A leucine, set in a loop between alanines and glycines, is the most distinctive residue of this site on a spore coat protein U/FanG domain-containing protein from Betaproteobacteria. The binder was a nanobody of 118 residues. All structures and binding outcomes here are computational predictions, and none came from an assay.

Target, possibly one domain of the protein: MLLRLLMEEIEMNSKMNKLALAIGAVIMSGSAAAATATQDLSVSADIAASCEFGAAASLPFGTLTVSDLADGKNETTAASVKITCTNTGVAASLYGGATREMINGANTLAYEVYTDAGRTTALGTAALGGASVIADGTEQTVTLYGKTTASQGTKASGSYSQALVLTVDF

Starting nanobody: QVQLVETGGGLVQPGGSLKLSCAASGSTSSIQAMGWYRQAPGKQRELVATMIGKNRALSEDSVKGRFTISRDNAKNTVYLQMNSLKPEDTAVYYCNAEVRRGGIVYYWGQGTQVTVSS

This is the structural model for those sequences.
């Protein structure tokens, strides 16, 4: 869209000057007229549909007690996922990888990611069920919430983590 | 402060068609997505189709080719055209609307029963 507008403006200027140049060269006595020559420089750009994540977000659960393992525990701080998409006029969809397990060696700790503060709707694993992202050229914040899965059984002590892949589909 | 009213449910034979309608009222300019969920007895509610923004339609694989979501933006109304209905499509169908205020706030209609039976 922007490229087309720029190209239309550039095309209009190239053809006006050759007649004036010829007339000026023949009549030089005391004239204030200057001979000029012009050429169009073709200038262009393309703005692709794209989305970019901002600073990395985190979804920490902190320290889990035995009762937390039994009941499930909410994150200590909701994740603030920052996304900027070019103005495409079509909303993007943010979703996450299907495996929701933190790991410590061979040990696993299951959790889920939610799009609402009540933790009733899981973040989708595909564009269907993802969180909507407005594609208007401004930075959007998608807030995600978590809860560790209740009743997972006995877990070895230690540090559990996952790099959950987030995808924006646009 | 969004209200949703579903219509169009009913009893239909296998292979038949229904068209569900969901009209939104209230603070409708804040809606970022509208969609259809369904819940069969004893099962979890599942997302069937969604209209993100004004024109991005997505649907669950099991209903692709049979169900089509559409939107009349002037009326703030989404439709679910359901064709080639099967007994497994029997459920209460709920319309929802999504408003983002940090997290998403979900608004729900009352549901409309769809029954596919001989």
């Amino acid at each position: 869209m922007l490229l087309r507008l720029l190209m239309e403006e550039i095309e209009m200027n190239s053809k006006m000057n050759k007649l004036a140049l010829a007339i000026g060269a023949v009549i030089m006595s005391g004239s204030a007229a200057a001979a000029t020559a012009t050429q169009d420089l073709s200038v262009s750009a393309d703005i692709a549909a794209s989305c970019e994540f901002g600073a990395a977000a985190s979804l920490p659960f902190g320290t889990l007690t035995v009762s937390d393992l039994a009941d499930g525990k909410n994150e200590t701080t909701a994740a603030s996922v920052k996304i900027t998409c070019t103005n495409t006029g079509v909303a993007a969809s943010l979703y996450g990888g299907a495996t929701r397990e933190m790991i410590n060696g061979a040990n696993t700790l299951a959790y889920e990611v939610y799009t609402d503060a009540g933790r009733t709707t899981a973040l989708g694993t595909a564009a269907l069920g993802g969180a909507s992202v407005i594609a208007d050229g401004t930075e959007q914040t998608v807030t995600l919430y978590g809860k560790t899965t209740a009743s997972q059984g006995t877990k070895a002590s230690g540090s559990y983590s996952q790099a959950l892949v987030l995808t924006v589909d646009f | 402060q969004v209200q949703l009213v579903e219509t169009g449910g009913g009893l239909v034979q296998p292979g038949g068609s229904l068209k569900l309608s969901c009209a939104a009222s209230g603070s409708t300019s804040s809606i970022q997505a509208m969609g259809w969920y369904r819940q069969a007895p004893g099962k979890q509610r599942e997302l069937v189709a969604t209209m993100i923004g004004k024109n991005r339609a997505l649907s669950e694989d099991s209903v692709k080719g049979r169900f089509t979501i559409s939107r009349d933006n002037a009326k703030n109304t989404v439709y679910l055209q359901m064709n080639s209905l099967k007994p497994e499509d029997t459920a209460v169908y709920y319309c929802n609307a999504e408003v983002r205020r940090g997290g998403i706030v979900y608004y729900w209609g009352q549901g409309t029963q769809v029954t596919v039976s001989s």

Residues are numbered sequentially along each chain, with no antibody scheme. In the starting model, that target leucine, L128, lay against the binder's L47, T50 and L58. The binder's CDR2 also reached target V90, A91, S132 and D169, CDR1 met S132, and CDR3 covered a patch including T115, S132 and Q140. Each mutant was made from, and compared with, the best design so far, called the parent.

## Mutant 1: I52->L

With I52->L, the nanobody was predicted to bind far more tightly. In CDR2, isoleucine had packed against target A91 and S132, whereas leucine rested on S93 and S132. Moving the side chain's branch away from the backbone may have improved the fit against these strand residues. Hydrogen bonds from binder Q32 to target S132 and from binder R100 to target Q140 disappeared, yet this mutant became the parent.

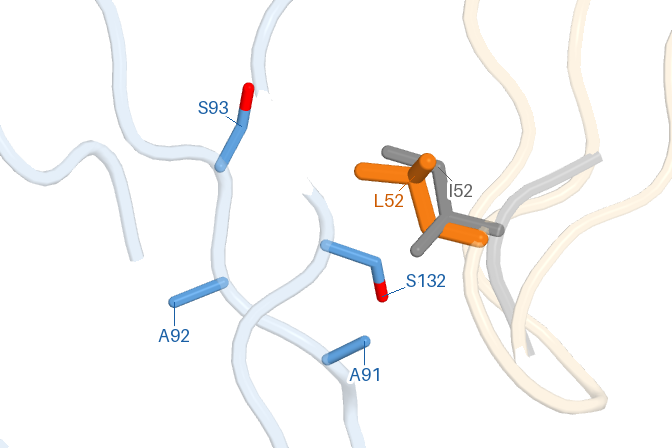
I52->L beside target A91, S93 and S132, with the old side chain gray, the new one orange and target residues blue. The close-ups each come from a single predicted structure, whose polar contacts are dashed; the text goes by what most predictions agree on, which may be fewer bonds.

## Mutant 2: R56->L

Set against the parent, R56->L showed inferior predicted binding. The CDR2 arginine had formed a salt bridge with target D169, hydrogen-bonded to the backbones of A91 and D169, and packed against V90 and D169. Leucine only lay against A91 and A92, and binder T50 came away from target L128. Losing the charge and hydrogen-bond donors probably explained the decline, and R56 stayed.

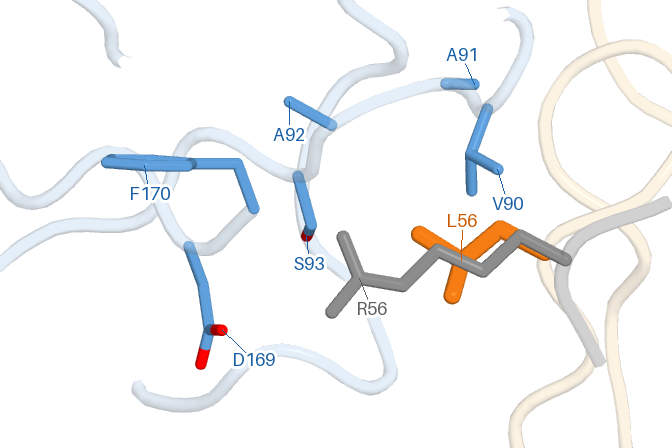
R56->L with target V90, A91, A92 and D169.

## Mutant 3: R100->S

R100->S was likely a wash for modelled binding. The CDR3 arginine had hydrogen-bonded to the backbone of target S132, while serine found no lasting partner. Binder T50 also lost its packing against target L128. Neither contact seemed essential, and the parent was kept.

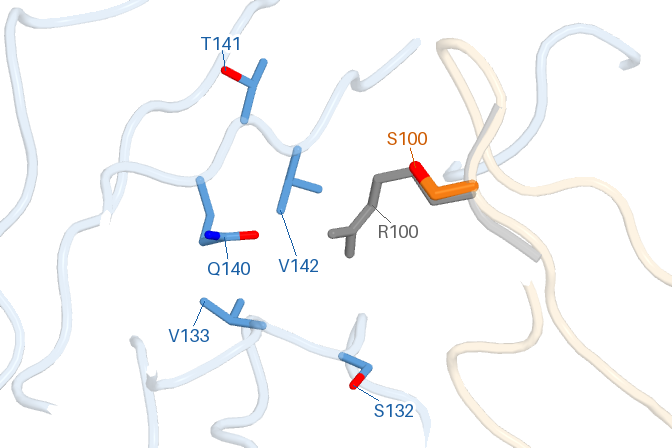
R100->S near target S132, Q140 and T141.

## Mutant 4: N55->Y

N55->Y was computed to be neutral for binding. This CDR2 asparagine had hydrogen-bonded to the backbone of target G89 and leaned on V90, whereas tyrosine merely grazed G89. Those contacts apparently contributed little, and the mutation was not adopted.

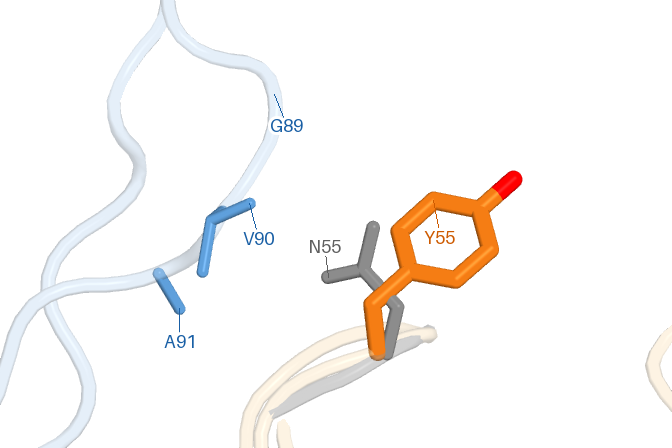
N55->Y beside target G89, V90 and A91.

## Mutant 5: R56->I

With R56->I, binding was predicted to be far looser. No reliable bound arrangement emerged, so isoleucine's contacts were unknown. A short hydrocarbon could not have replaced arginine's salt bridge to target D169 or its hydrogen bonds to the target backbone. The parent kept R56.

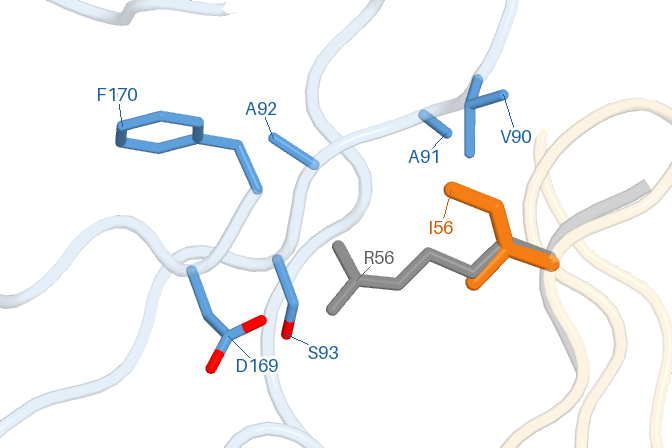
R56->I laid onto the parent's pose, near target V90, A91 and D169.

## Mutant 6: G53->P

Compared with the parent, G53->P was far inferior in computed binding and was dropped. The CDR2 glycine had only brushed target A91 and S132, and the proline mutant could not be placed with confidence. Such light contacts did not explain the loss. Proline may have restricted a backbone that needed glycine's freedom, or crowded a close approach.

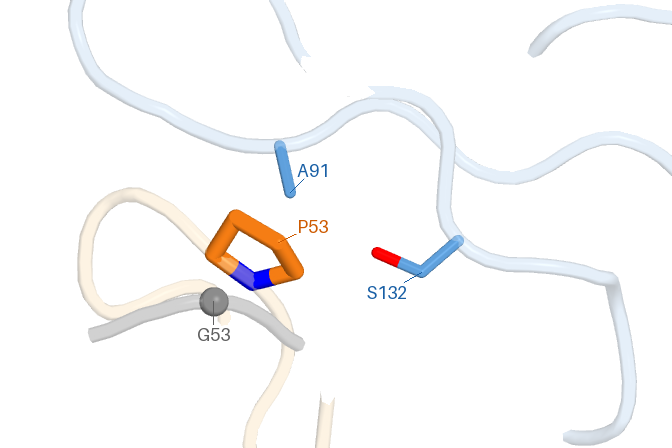
G53->P overlaid on the parent's pose, beside target A91 and S132.

## Mutant 7: L52->Y

L52->Y was likely a large setback for predicted binding. Tyrosine retained leucine's packing against target S93 and S132, added A91 and G130, and hydrogen-bonded to the backbones of A127, G129 and G130. Binder E98 also gained hydrogen bonds to target S132, and binder I104 met target A131.

However, CDR2 lost T50's packing against target L128, N55's bond to target G89 and R56's bond to target A91. The bulky ring may have nudged its neighbours out of place, so new contacts were no guarantee of a better interface. L52 stayed.

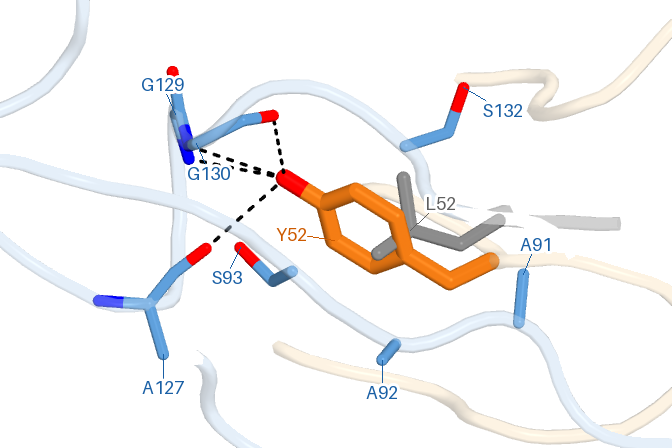
L52->Y among target A91, S93, A127, G129, G130 and S132.

## Mutant 8: R56->V

R56->V was predicted to be strongly unfavorable for binding, and the parent stood. Valine gave no trustworthy pose and had no means of pairing with target D169 as arginine had. All the aliphatic replacements lacked that chemistry, but valine and isoleucine fared worse than leucine, perhaps because branching next to the backbone added strain.

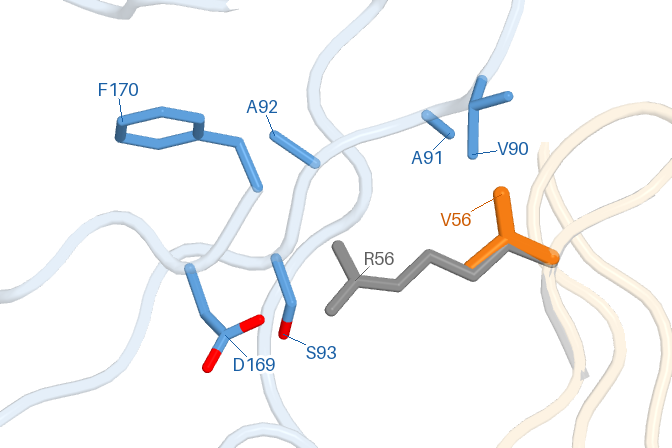
R56->V laid onto the parent's pose, with target V90, A91 and D169.

## Mutant 9: I104->R

With I104->R, the nanobody was expected to bind more tightly. In CDR3, isoleucine had packed against target T115 and shared a backbone-to-backbone hydrogen bond with it. Arginine gave up that bond but packed against T115 and V142 and hydrogen-bonded to both the backbone and side chain of S132.

Binder E98 gained similar bonds to S132, while binder R100 lost its bond there and binder G103 lost its bond to target Y145. Arginine's long stem and polar tip plausibly suited a patch offering both a valine and a serine. This mutant became the parent.

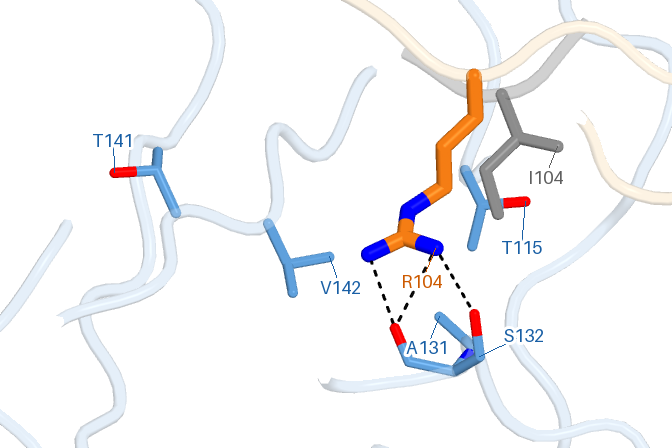
I104->R with target T115, S132 and V142.

## Mutant 10: S59->V

Set beside the parent, S59->V was indistinguishable in predicted binding. Both serine and valine at this CDR2 position only skimmed target L128, and binder T50 lost its packing there. The added hydrophobic surface probably lay too far out to help, so S59 remained.

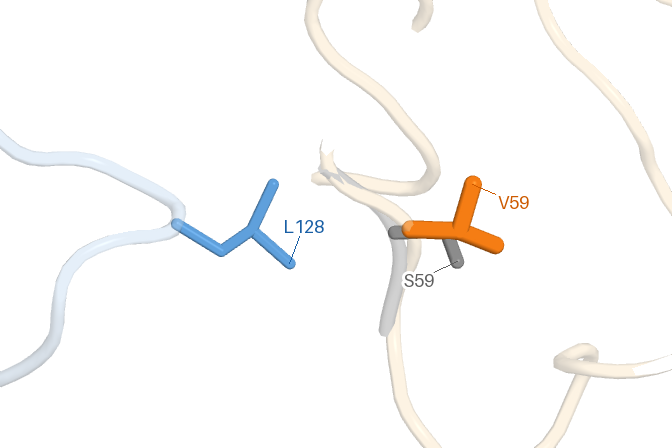
S59->V near target L128.

## Mutant 11: L52->S + L58->I

L52->S + L58->I was likely a major setback for modelled binding. In the parent's CDR2, L52 had rested on target S93 and L58 on target A127 and L128, but the mutant had no dependable placement. Serine removed nonpolar bulk and isoleucine changed its shape. Either could have been responsible, and neither was kept.

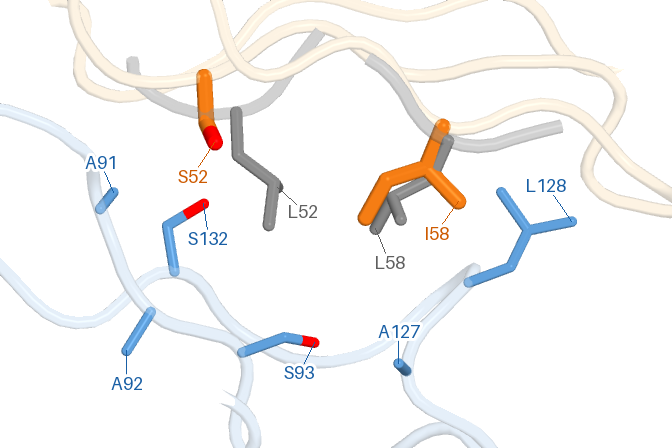
L52->S + L58->I with target S93, A127 and L128.

## Mutant 12: L58->Y + R104->K

L58->Y + R104->K was computed to be highly unfavorable for binding and was discarded. No convincing complex was obtained. Tyrosine may have been too large for leucine's place against target A127 and L128, while lysine may have failed to reproduce arginine's hydrogen bonds to target S132. The two effects could not be separated.

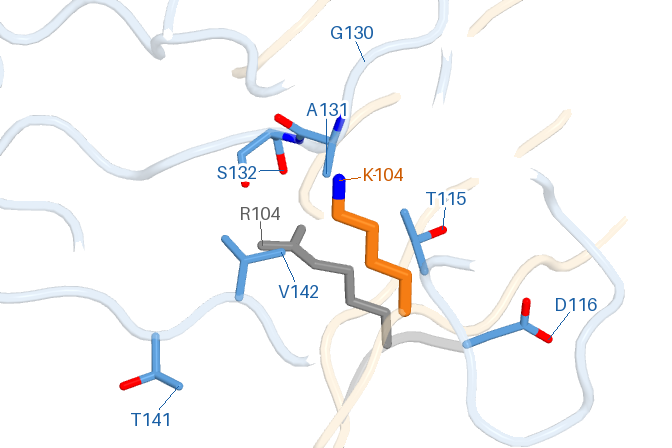
R104->K from this pair, laid onto the parent's pose near target T115, S132 and V142.

## Mutant 13: L58->R

With L58->R, predicted binding was much looser, and the binder's position became uncertain. Leucine had covered target A127 and L128, whose nonpolar side chains offered nothing to offset a charge. This single mutation suggested that L58 mattered in its own right, and it was retained.

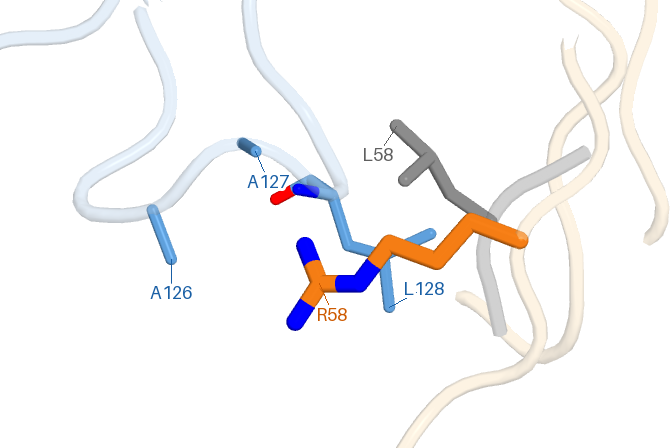
L58->R overlaid on the parent's pose, beside target A126, A127 and L128.

## Mutant 14: Q32->L + R100->K

Against the parent, Q32->L + R100->K showed superior computed binding. In CDR1, leucine kept glutamine's packing against target I134, and its backbone gained a hydrogen bond to target S132. In CDR3, arginine had only brushed target I134, Q140 and T141, and lysine made no persistent contact. Binder E98 and R104 lost their bonds to the S132 side chain.

A better nonpolar match to I134 was a plausible explanation, although neither mutation was tested alone. Both were carried forward into the new parent.

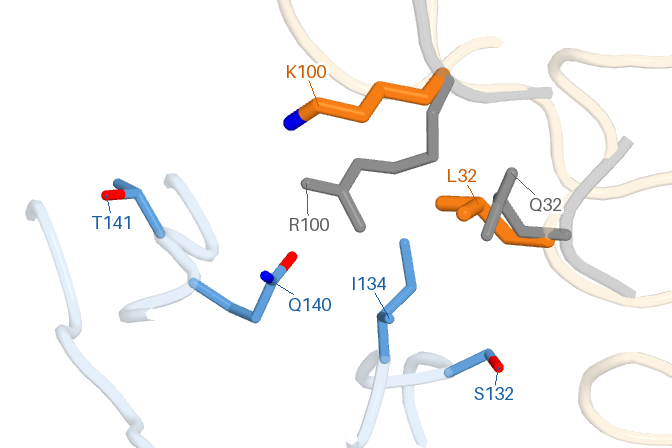
Q32->L + R100->K with target S132, I134, Q140 and T141.

## Mutant 15: T50->I

T50->I was likely a wash in predicted binding. The CDR2 threonine had packed against target L128, whereas isoleucine scarcely reached it, and binder L52 picked up packing against target S132. These small shifts may have cancelled out. Greater hydrophobicity brought no closer fit at this position, and T50 stayed.

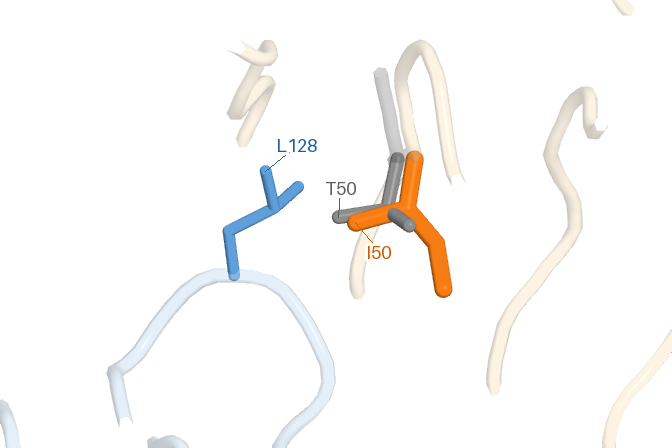
T50->I beside target L128.

## Mutant 16: L32->N

L32->N was modelled as unfavorable for binding. Asparagine preserved the hydrogen bond from the binder's backbone to target S132 but lost leucine's packing against I134. It was probably too short and polar for that neighbour, which both glutamine and leucine had reached. L32 was kept.

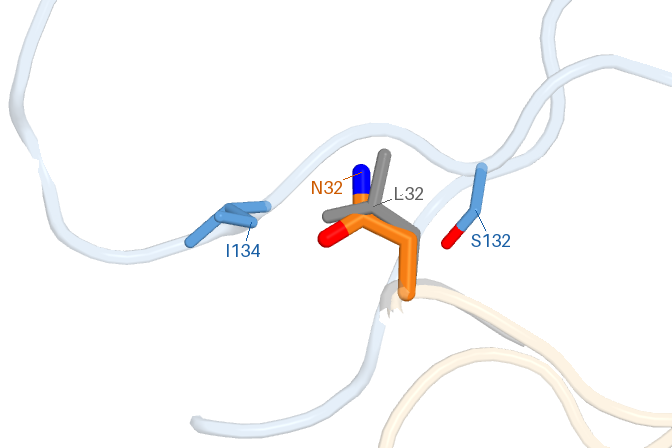
L32->N with target S132 and I134.

## Mutant 17: L52->V + L58->V

Compared with the parent, L52->V + L58->V had far inferior predicted binding and was set aside. The leucines had lain against target S93 and against A127 and L128, respectively, while the valine mutant yielded no credible pose. Both positions remained hydrophobic, so reach or branching probably mattered at one or both.

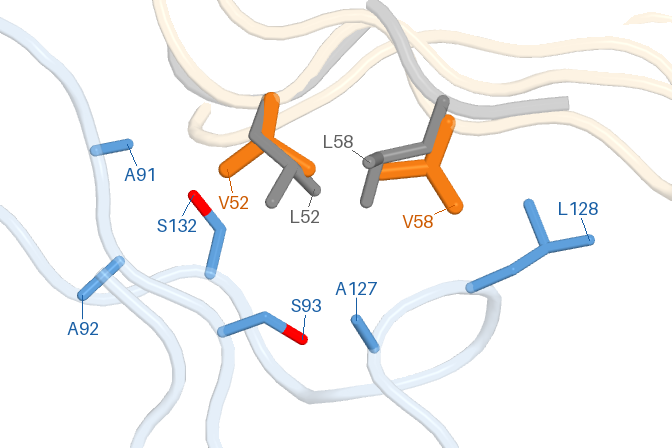
L52->V + L58->V laid onto the parent's pose, near target S93, A127 and L128.

## What this target wants from a binder

The best design was mutant 14, carrying Q32->L + I52->L + R100->K + I104->R. It was predicted to bind far better than the starting nanobody, and its interface was modelled with confidence.

Final nanobody: QVQLVETGGGLVQPGGSLKLSCAASGSTSSILAMGWYRQAPGKQRELVATMLGKNRALSEDSVKGRFTISRDNAKNTVYLQMNSLKPEDTAVYYCNAEVKRGGRVYYWGQGTQVTVSS

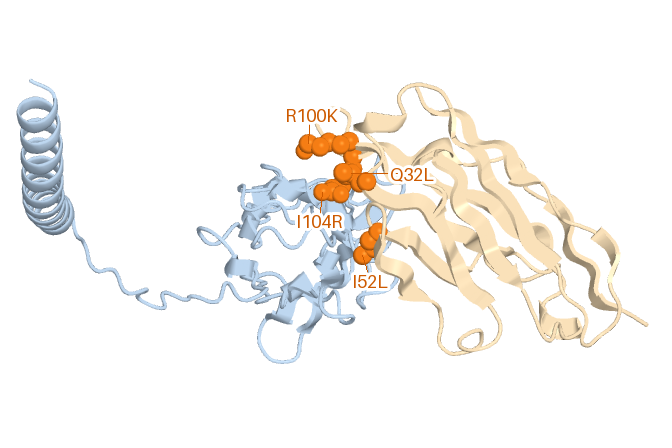
The whole final complex, with the target pale blue, the binder pale orange and side chains that differ from the start as orange spheres.

The predictions favored a closely fitted CDR2. Binder position 52 did best with leucine against target S93, and position 56 with arginine pairing with target D169 and bonding to the nearby backbone. Position 58 favored leucine against target A127 and L128, with binder L47 and T50 alongside. Around target S132, the preferred design had arginine at binder position 104, reaching target V142, and leucine at position 32, against target I134. Binder E98 bonded to the S132 backbone and binder Y106 met target T115, D116 and T121, but neither was varied.

The single substitutions at binder positions 50, 55, 59 and 100 made little predicted difference. The predictions argued against aliphatic residues at 56, proline at 53, tyrosine at 52, arginine at 58 and asparagine at 32, and against replacing the leucines at 52 and 58 together with smaller or beta-branched residues. On this surface, they favored side chains of suitable length and shape over added bulk or hydrophobicity alone.